Designing a minibinder against an XRE-family transcriptional regulator

The target is a Bacteroidota transcriptional regulator with an XRE-family helix-turn-helix domain, possibly shown only in part: MPLRIKEIAKIKGITIGEIADRMDIKRESLSRAINGKPNLETLEKIASALNVELWELFTDSTSKDELTALINHKGEFYKANTLEELEKIVKKIKGNE

The starting design is a helical minibinder of 72 residues: SEYMIELGAQVFDHYARKVIESGGSRRARRNLRAFYRIFTRDLRSAIREGEDVRLAERVLRETEDLYARVMQ

Folding the sequences together gives this model.
Amino acid sequence: MPLRIKEIAKIKGITIGEIADRMDIKRESLSRAINGKPNLETLEKIASALNVELWELFTDSTSKDELTALINHKGEFYKANTLEELEKIVKKIKGNE
Amino acid sequence: SEYMIELGAQVFDHYARKVIESGGSRRARRNLRAFYRIFTRDLRSAIREGEDVRLAERVLRETEDLYARVMQ
Repeated sequence: MPLRIKEIAKIKGITIGEIADRMDIKRESLSRAINGKPNLETLEKIASALNVELWELFTDSTSKDELTALINHKGEFYKANTLEELEKIVKKIKGNE
Repeated sequence: SEYMIELGAQVFDHYARKVIESGGSRRARRNLRAFYRIFTRDLRSAIREGEDVRLAERVLRETEDLYARVMQ
């Protein structure tokens, strides 16, 4: 569902107006595209203007879409790669089971 | 949504073409793999939630088949 265009722009300190300037289009046109249903070509240009890979527009970080948690609790190690796995570990440590 | 599923399929094809065109370069394969993980996760989530299930299942199968052929 949501594309991370505005989030990435905020992290990089780039305004929507600056992105539009780099794409040689009006700010209003870019704003409509971002809020609507942009096609692949538009997304490629946006990614280029932001200096990110196209796939990064669909994730929340530059290299980390996956959770990696290594937990040492009283000498017992647990590893979680999803929030669901992490929740299970928390329940186990709390001793409800 | 149908839009996001169809858009995702186009992005996947884009990256698959880059792997083929580059002869399997490390960068192209890394990018395809990164999107593959995102896209298949989203498709499986849509199926689990009952959203656009027929389309999502078809696209998921096609995506997995293409990925296996390109990345072997």

The site combines hydrophobic target residues (M1, P38, L40, L43, L54, W55 and F58) with charged ones such as K37, E44, E53, D60 and D65. The binder's first helix presents Y3, M4, L7, V11, H14 and Y15 to it, and the second presents R27, N31, A34, F35 and I38. Every structure and outcome described here is computed, and none is measured. Each trial is made on and compared with the parent sequence, meaning the best design up to that point. Substitutions are always in the binder.

Trial 1 changes V to F at position 11 and F to Y at position 35. With both installed, the design is predicted to be a far inferior binder. In the parent sequence, V11 rests against target L54 and F58, and F35 against target W55 and F58. The variant cannot be placed on the target with confidence, so its contacts are unknown. A ring in place of valine could crowd this patch, and a hydroxyl could be costly to bury there, but the trial does not separate the two.

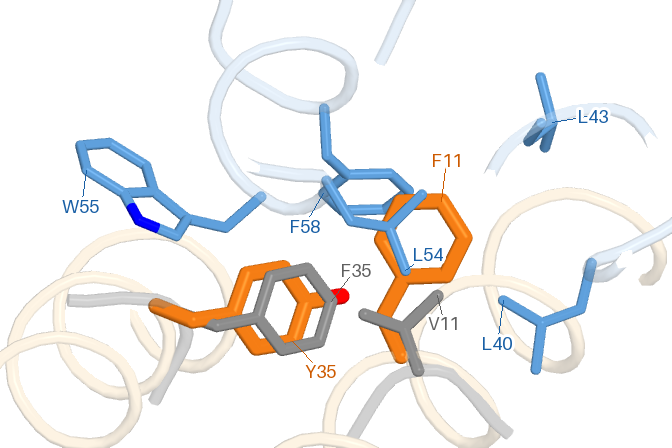
V to F at position 11 and F to Y at position 35 near target L54, W55 and F58, with old side chains gray, new ones orange and target residues blue. Each close-up shows one of several predicted models, with close polar atoms joined by dashes; some don't hold up in repeat predictions, and the text doesn't count them.

Trial 2 changes Y to L at position 3 and R to N at position 41. The predicted affinity comes out about even with that of the parent sequence. Y3 lies against target K37 and P38 and hydrogen bonds to the P38 backbone, whereas leucine keeps only the K37 contact. N41 hydrogen bonds to target T62, where arginine has no regular partner. Elsewhere, binder S1 and I38 gain contacts while M4 and L7 lose some. The gains and losses may cancel, and neither substitution is kept.

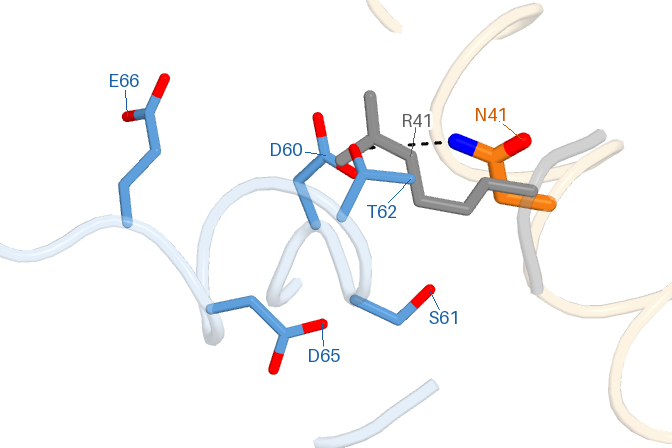
R to N at position 41, with target D60, S61, T62, D65 and E66.

Trial 3 changes L to H at position 7, which leaves the predicted hold on the target much looser. L7, in the first helix, sits against target L43 and F58, and with histidine the model finds no reliable binding arrangement. The likely reason is that a polar ring fits poorly among these hydrophobic side chains and gives up water without finding a hydrogen-bonding partner.

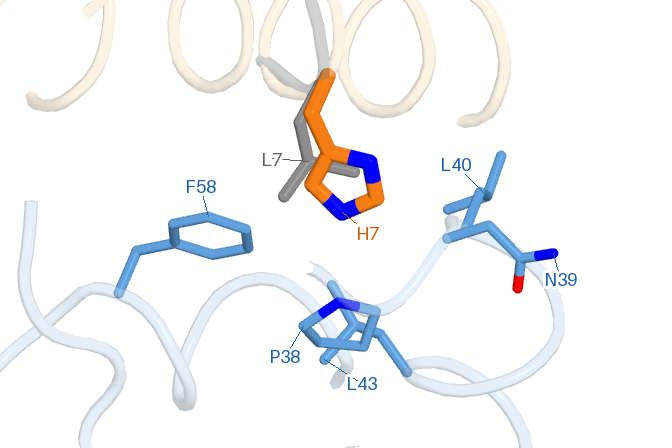
L to H at position 7, with the variant overlaid on the parent's pose near target L40, L43 and F58.

Trial 4 changes Y to K at position 3 and I to R at position 38. Applied to the parent sequence, the pair strongly disfavors binding in the model. K3 only grazes target K37 and loses both the packing and the hydrogen bond at P38. R38 still lies against target W55, as isoleucine does, but brings a charge to a largely nonpolar surface. Binder M4 also loses target M1. Either substitution could be responsible.

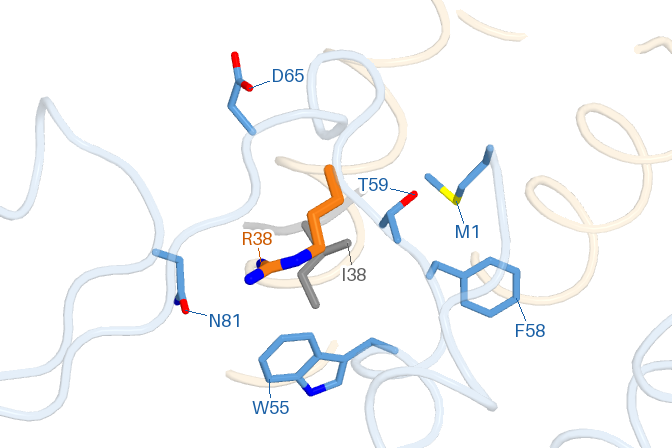
I to R at position 38, with target M1, W55, F58, T59 and D65.

Trial 5 evaluates Y to W at position 3, which is predicted to neither help nor hurt binding. Tryptophan covers target K37 and P38 as tyrosine does but lacks the backbone hydrogen bond, and binder L7 gains a contact with target L40. This suggests that the hydrogen bond is dispensable when a large ring covers the loop. The parent sequence keeps Y3.

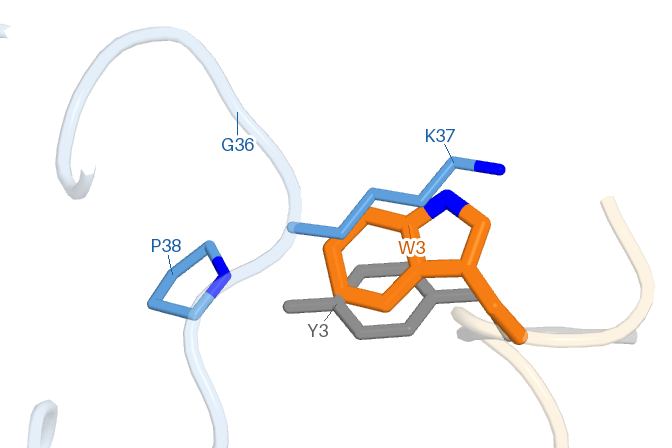
Y to W at position 3, with target G36, K37 and P38.

Trial 6 puts V to L at position 11 and R to I at position 37 in the binder, and predicted binding weakens greatly. L11 keeps target L54 and F58 and adds L40, while I37 meets target K79, where arginine has no lasting contact. However, the binder settles in a different position and its Y15 no longer packs against target L54. A larger residue at position 11 may push the helix off its seat, which would also fit trial 1, though neither trial changes that position alone.

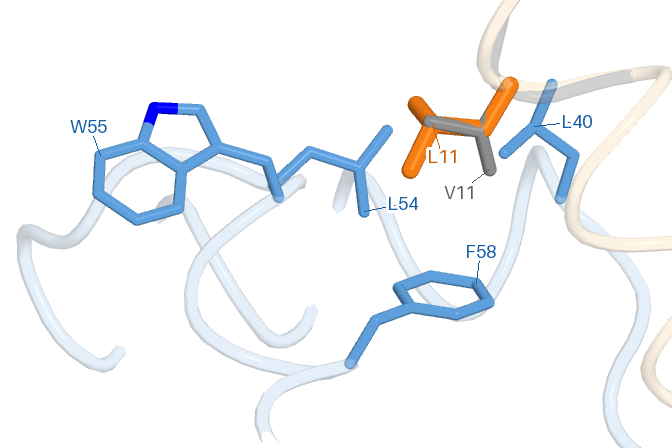
V to L at position 11, with the old binder overlaid on the new pose near target L40, L54, W55 and F58.

Trial 7 changes R to S at position 27. With serine installed, the design is expected to be a roughly equivalent binder. The salt bridge from R27 in the second helix to target E53 disappears, serine makes no regular contact, and binder L7 again reaches target L40. The bridge seems to be worth little, as is common for ion pairs exposed to water. The parent sequence is unchanged.

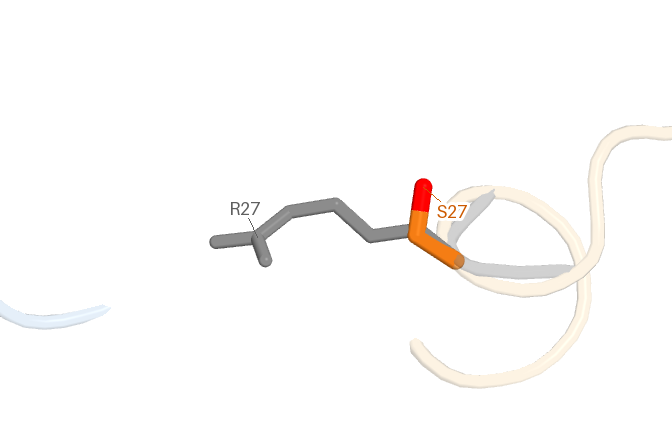
R to S at position 27, with the old binder overlaid on the new pose and no target residue near enough to draw.

Trial 8 changes Y to E at position 3 and R to E at position 27. The predicted affinity comes out behind that of the parent sequence. E3 forms a salt bridge with target K37 but gives up P38, and E27 puts a negative charge next to target E53. The new bridge evidently does not make up for the lost ring, the repulsion, or both.

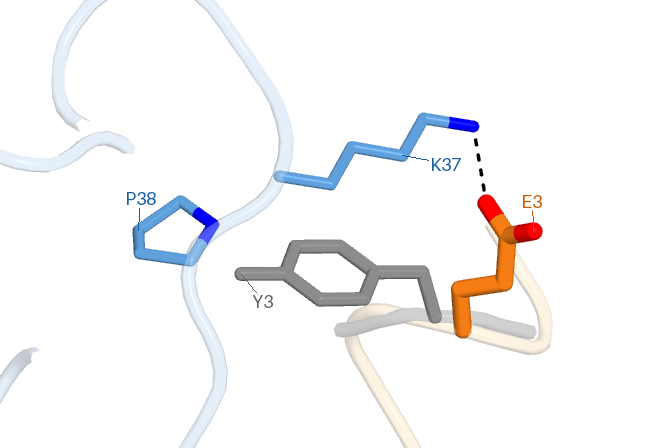
Y to E at position 3, with target K37 and P38.

Trial 9 changes S to R at position 45, which leaves the predicted hold on the target tighter. Neither side chain touches the target consistently in this comparison, so direct contacts do not explain the gain. Binder L7 picks up target L40 and binder I38 picks up target M1, but both contacts also appear in trials with no benefit. Longer-range attraction to the target's acidic residues is one possibility. The variant becomes the parent sequence.

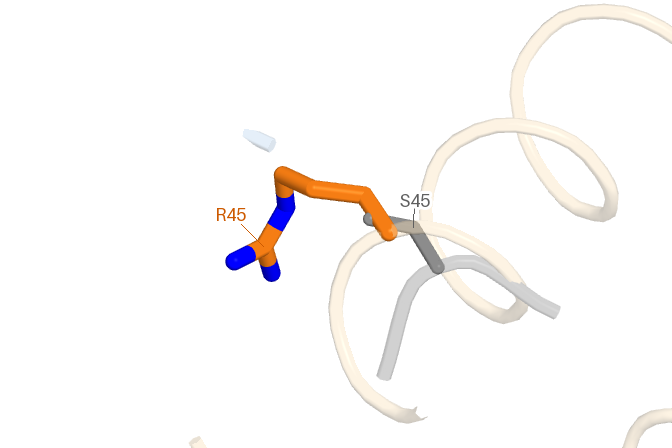
S to R at position 45, with no target residue near enough to draw.

Trial 10 changes M to T at position 4 and N to R at position 31. Applied to the parent sequence, the pair disfavors binding in the prediction. T4 touches target M1, as methionine does. N31 lies against target E53 and W55 and hydrogen bonds to W55, whereas R31 forms a salt bridge with E53 and loses W55 altogether. That exchange is a plausible cause, although threonine is also smaller than methionine and less favorable in a helix.

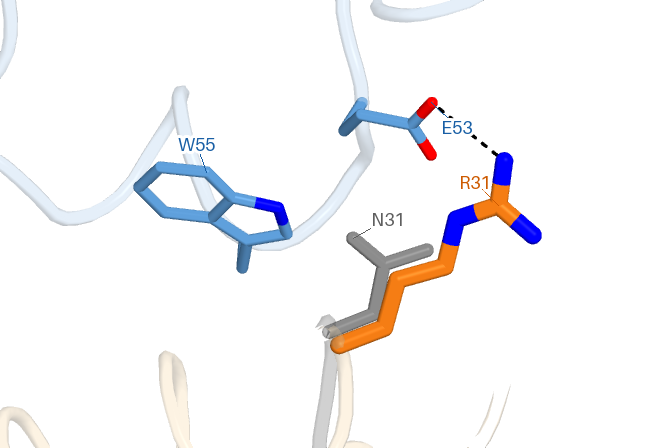
N to R at position 31, with target E53 and W55.

Trial 11 evaluates Y to H at position 15 and D to F at position 42, which together are predicted to help binding. H15 keeps tyrosine's packing against target W55 and its hydrogen bond to the W55 backbone, but lets go of L54. D42 touches target M1 and hydrogen bonds to its backbone, and F42 offers only nonpolar contact there. A phenyl ring may suit the methionine side chain better than a carboxylate does, but neither substitution can be credited alone. Both join R45 in the parent sequence.

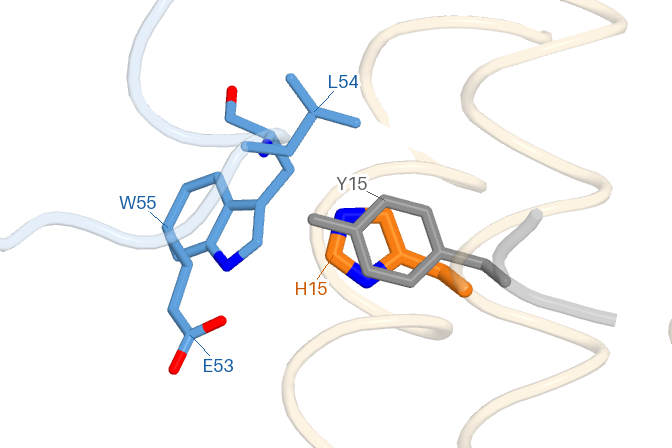
Y to H at position 15, with target E53, L54 and W55.

Trial 12 puts Y to R at position 3 and R to Q at position 27 in the binder, and predicted binding weakens. R3 lies along target K37 and hydrogen bonds to its backbone but leaves P38. Q27 loses what is by now only a marginal contact with target E53. Binder I38 gains target F58 and T59, while binder H14 loses its hydrogen bond to target E44. Since serine is tolerated at position 27, position 3 is the likelier cause.

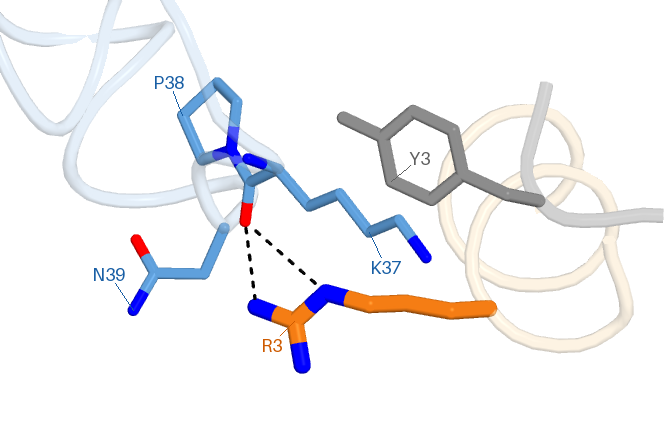
Y to R at position 3, with target K37, P38 and N39.

Trial 13 changes Q to M at position 10 and R to G at position 37. With both installed, the design is predicted to be about an equivalent binder. M10 makes fuller contact with target L40, which glutamine only brushes. Glycine removes the salt bridge that R37 makes with target D60 in the current parent sequence. The effects may offset each other or may both be small, and neither substitution is carried forward.

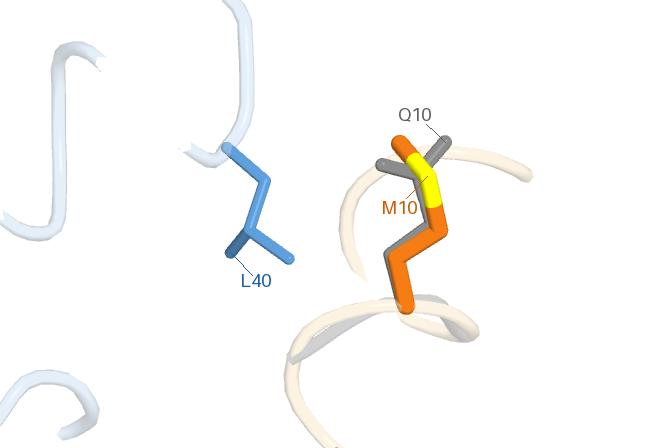
Q to M at position 10, with target L40.

Trial 14 changes Y to F at position 3 and L to E at position 7. The predicted affinity comes out far behind that of the parent sequence. Neither new residue stays in contact with the target, the binder moves, and its H15 loses the hydrogen bond to the target W55 backbone. Placing a carboxylate where leucine meets target L40, L43 and F58 is the probable cause, in line with trial 3. The result therefore says little about phenylalanine at position 3.

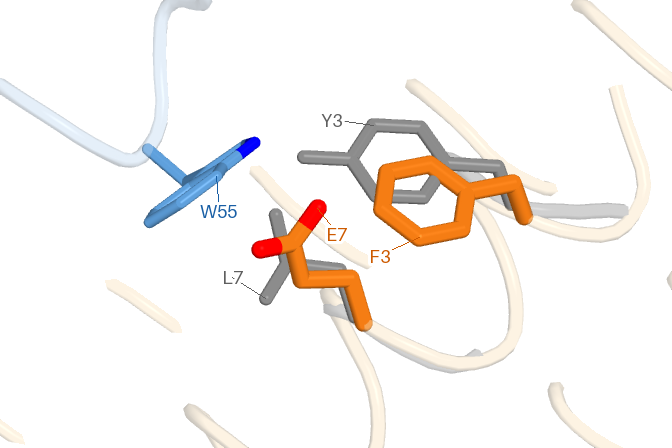
L to E at position 7 and Y to F at position 3, with the old binder overlaid on the new pose near target W55.

Trial 15 changes Y to R at position 3 alone, which leaves the predicted hold on the target looser. Arginine keeps target K37 but loses the packing and hydrogen bond at P38, and a new contact between binder R41 and target D60 does not compensate. This substitution could thus account for the loss in trial 12. A flexible, charged chain probably covers this loop less well than a ring does, and here it also sits beside a like charge.

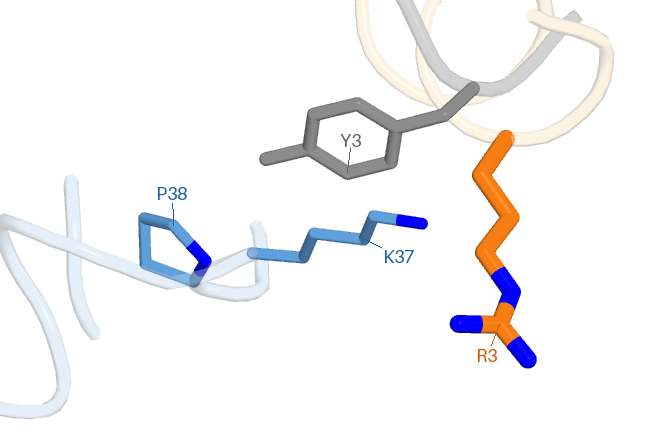
Y to R at position 3, with target K37 and P38.

Trial 16 changes R to G at position 45. Applied to the parent sequence, it is roughly binding-neutral in the model. R45 now forms a salt bridge with target D65, and glycine removes it at no clear cost. This argues against that bridge, or the charge alone, as the explanation for trial 9, whose gain remains unexplained. R45 stays.

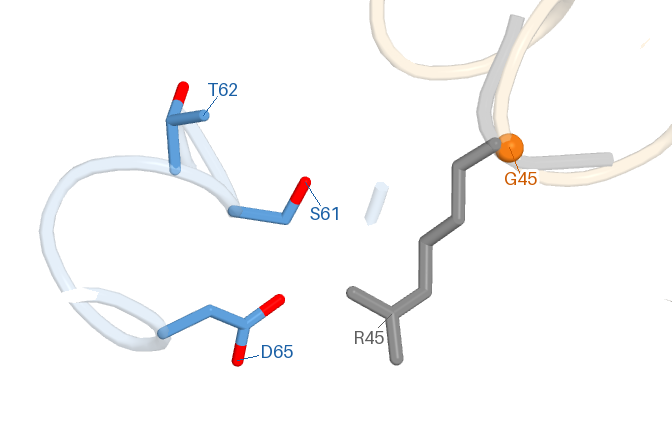
R to G at position 45, with target S61, T62 and D65.

Trial 17 evaluates L to S at position 7 and N to K at position 31, which together are predicted to hurt binding severely. The small, polar S7 loses target L40, L43 and F58. K31 stays against target E53 and W55 but trades the W55 hydrogen bond for a salt bridge with E53. Binder H14 and H15 also lose their hydrogen bonds, despite new contacts from H15 to target L54 and from binder R41 to target D60. The earlier results at position 7 point to serine as the main cause, though lysine may contribute.

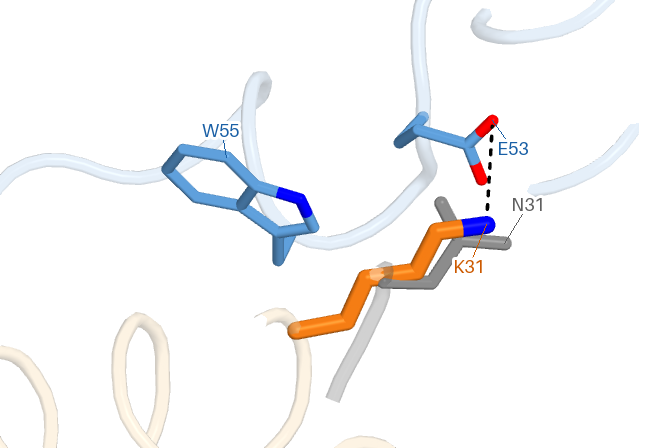
N to K at position 31, with target E53 and W55.

The best design overall is that of trial 11, which carries Y to H at position 15, D to F at position 42 and S to R at position 45. It is predicted to bind far better than the starting design, and its interface is modelled with confidence: SEYMIELGAQVFDHHARKVIESGGSRRARRNLRAFYRIFTRFLRRAIREGEDVRLAERVLRETEDLYARVMQ

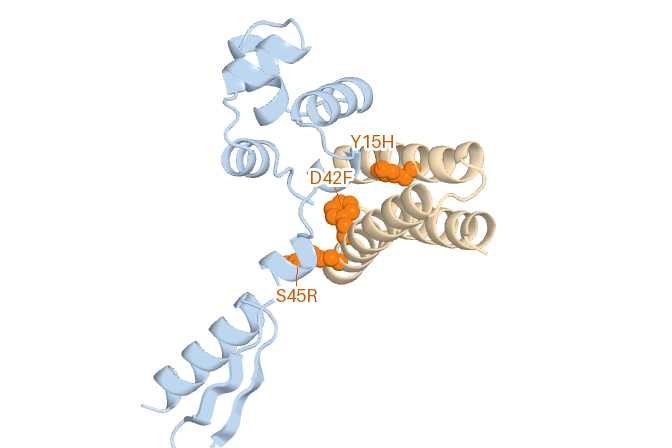
The whole final complex, with the target pale blue, the binder pale orange and the side chains that differ from the start as orange spheres.

The predictions favor a binder that covers the target's hydrophobic surface with closely fitting nonpolar side chains. They favor leucine at position 7, against target L40, L43 and F58, since every variant with a polar or charged residue there fares far worse. They also support keeping the compact V11 against target L54 and F58, and F35 and I38 against target W55 and M1, although that evidence comes from paired substitutions. Position 3 does best with tyrosine or tryptophan over target K37 and P38. Leucine is tolerated there in one pairing, while every variant with a charge there falls behind.

Around this core, the predictions favor H15 at target W55 together with F42 at target M1, and they support keeping the hydrogen bonds from binder N31 to target W55 and from binder H14 to target E44. Arginine improves on serine at position 45 for unclear reasons, and the salt bridges from positions 27, 37 and 45 each appear dispensable. The changes to avoid, by these models, are polarity at position 7, charge at position 3 and probably extra bulk at position 11, along with giving up packing or a hydrogen bond for a surface salt bridge.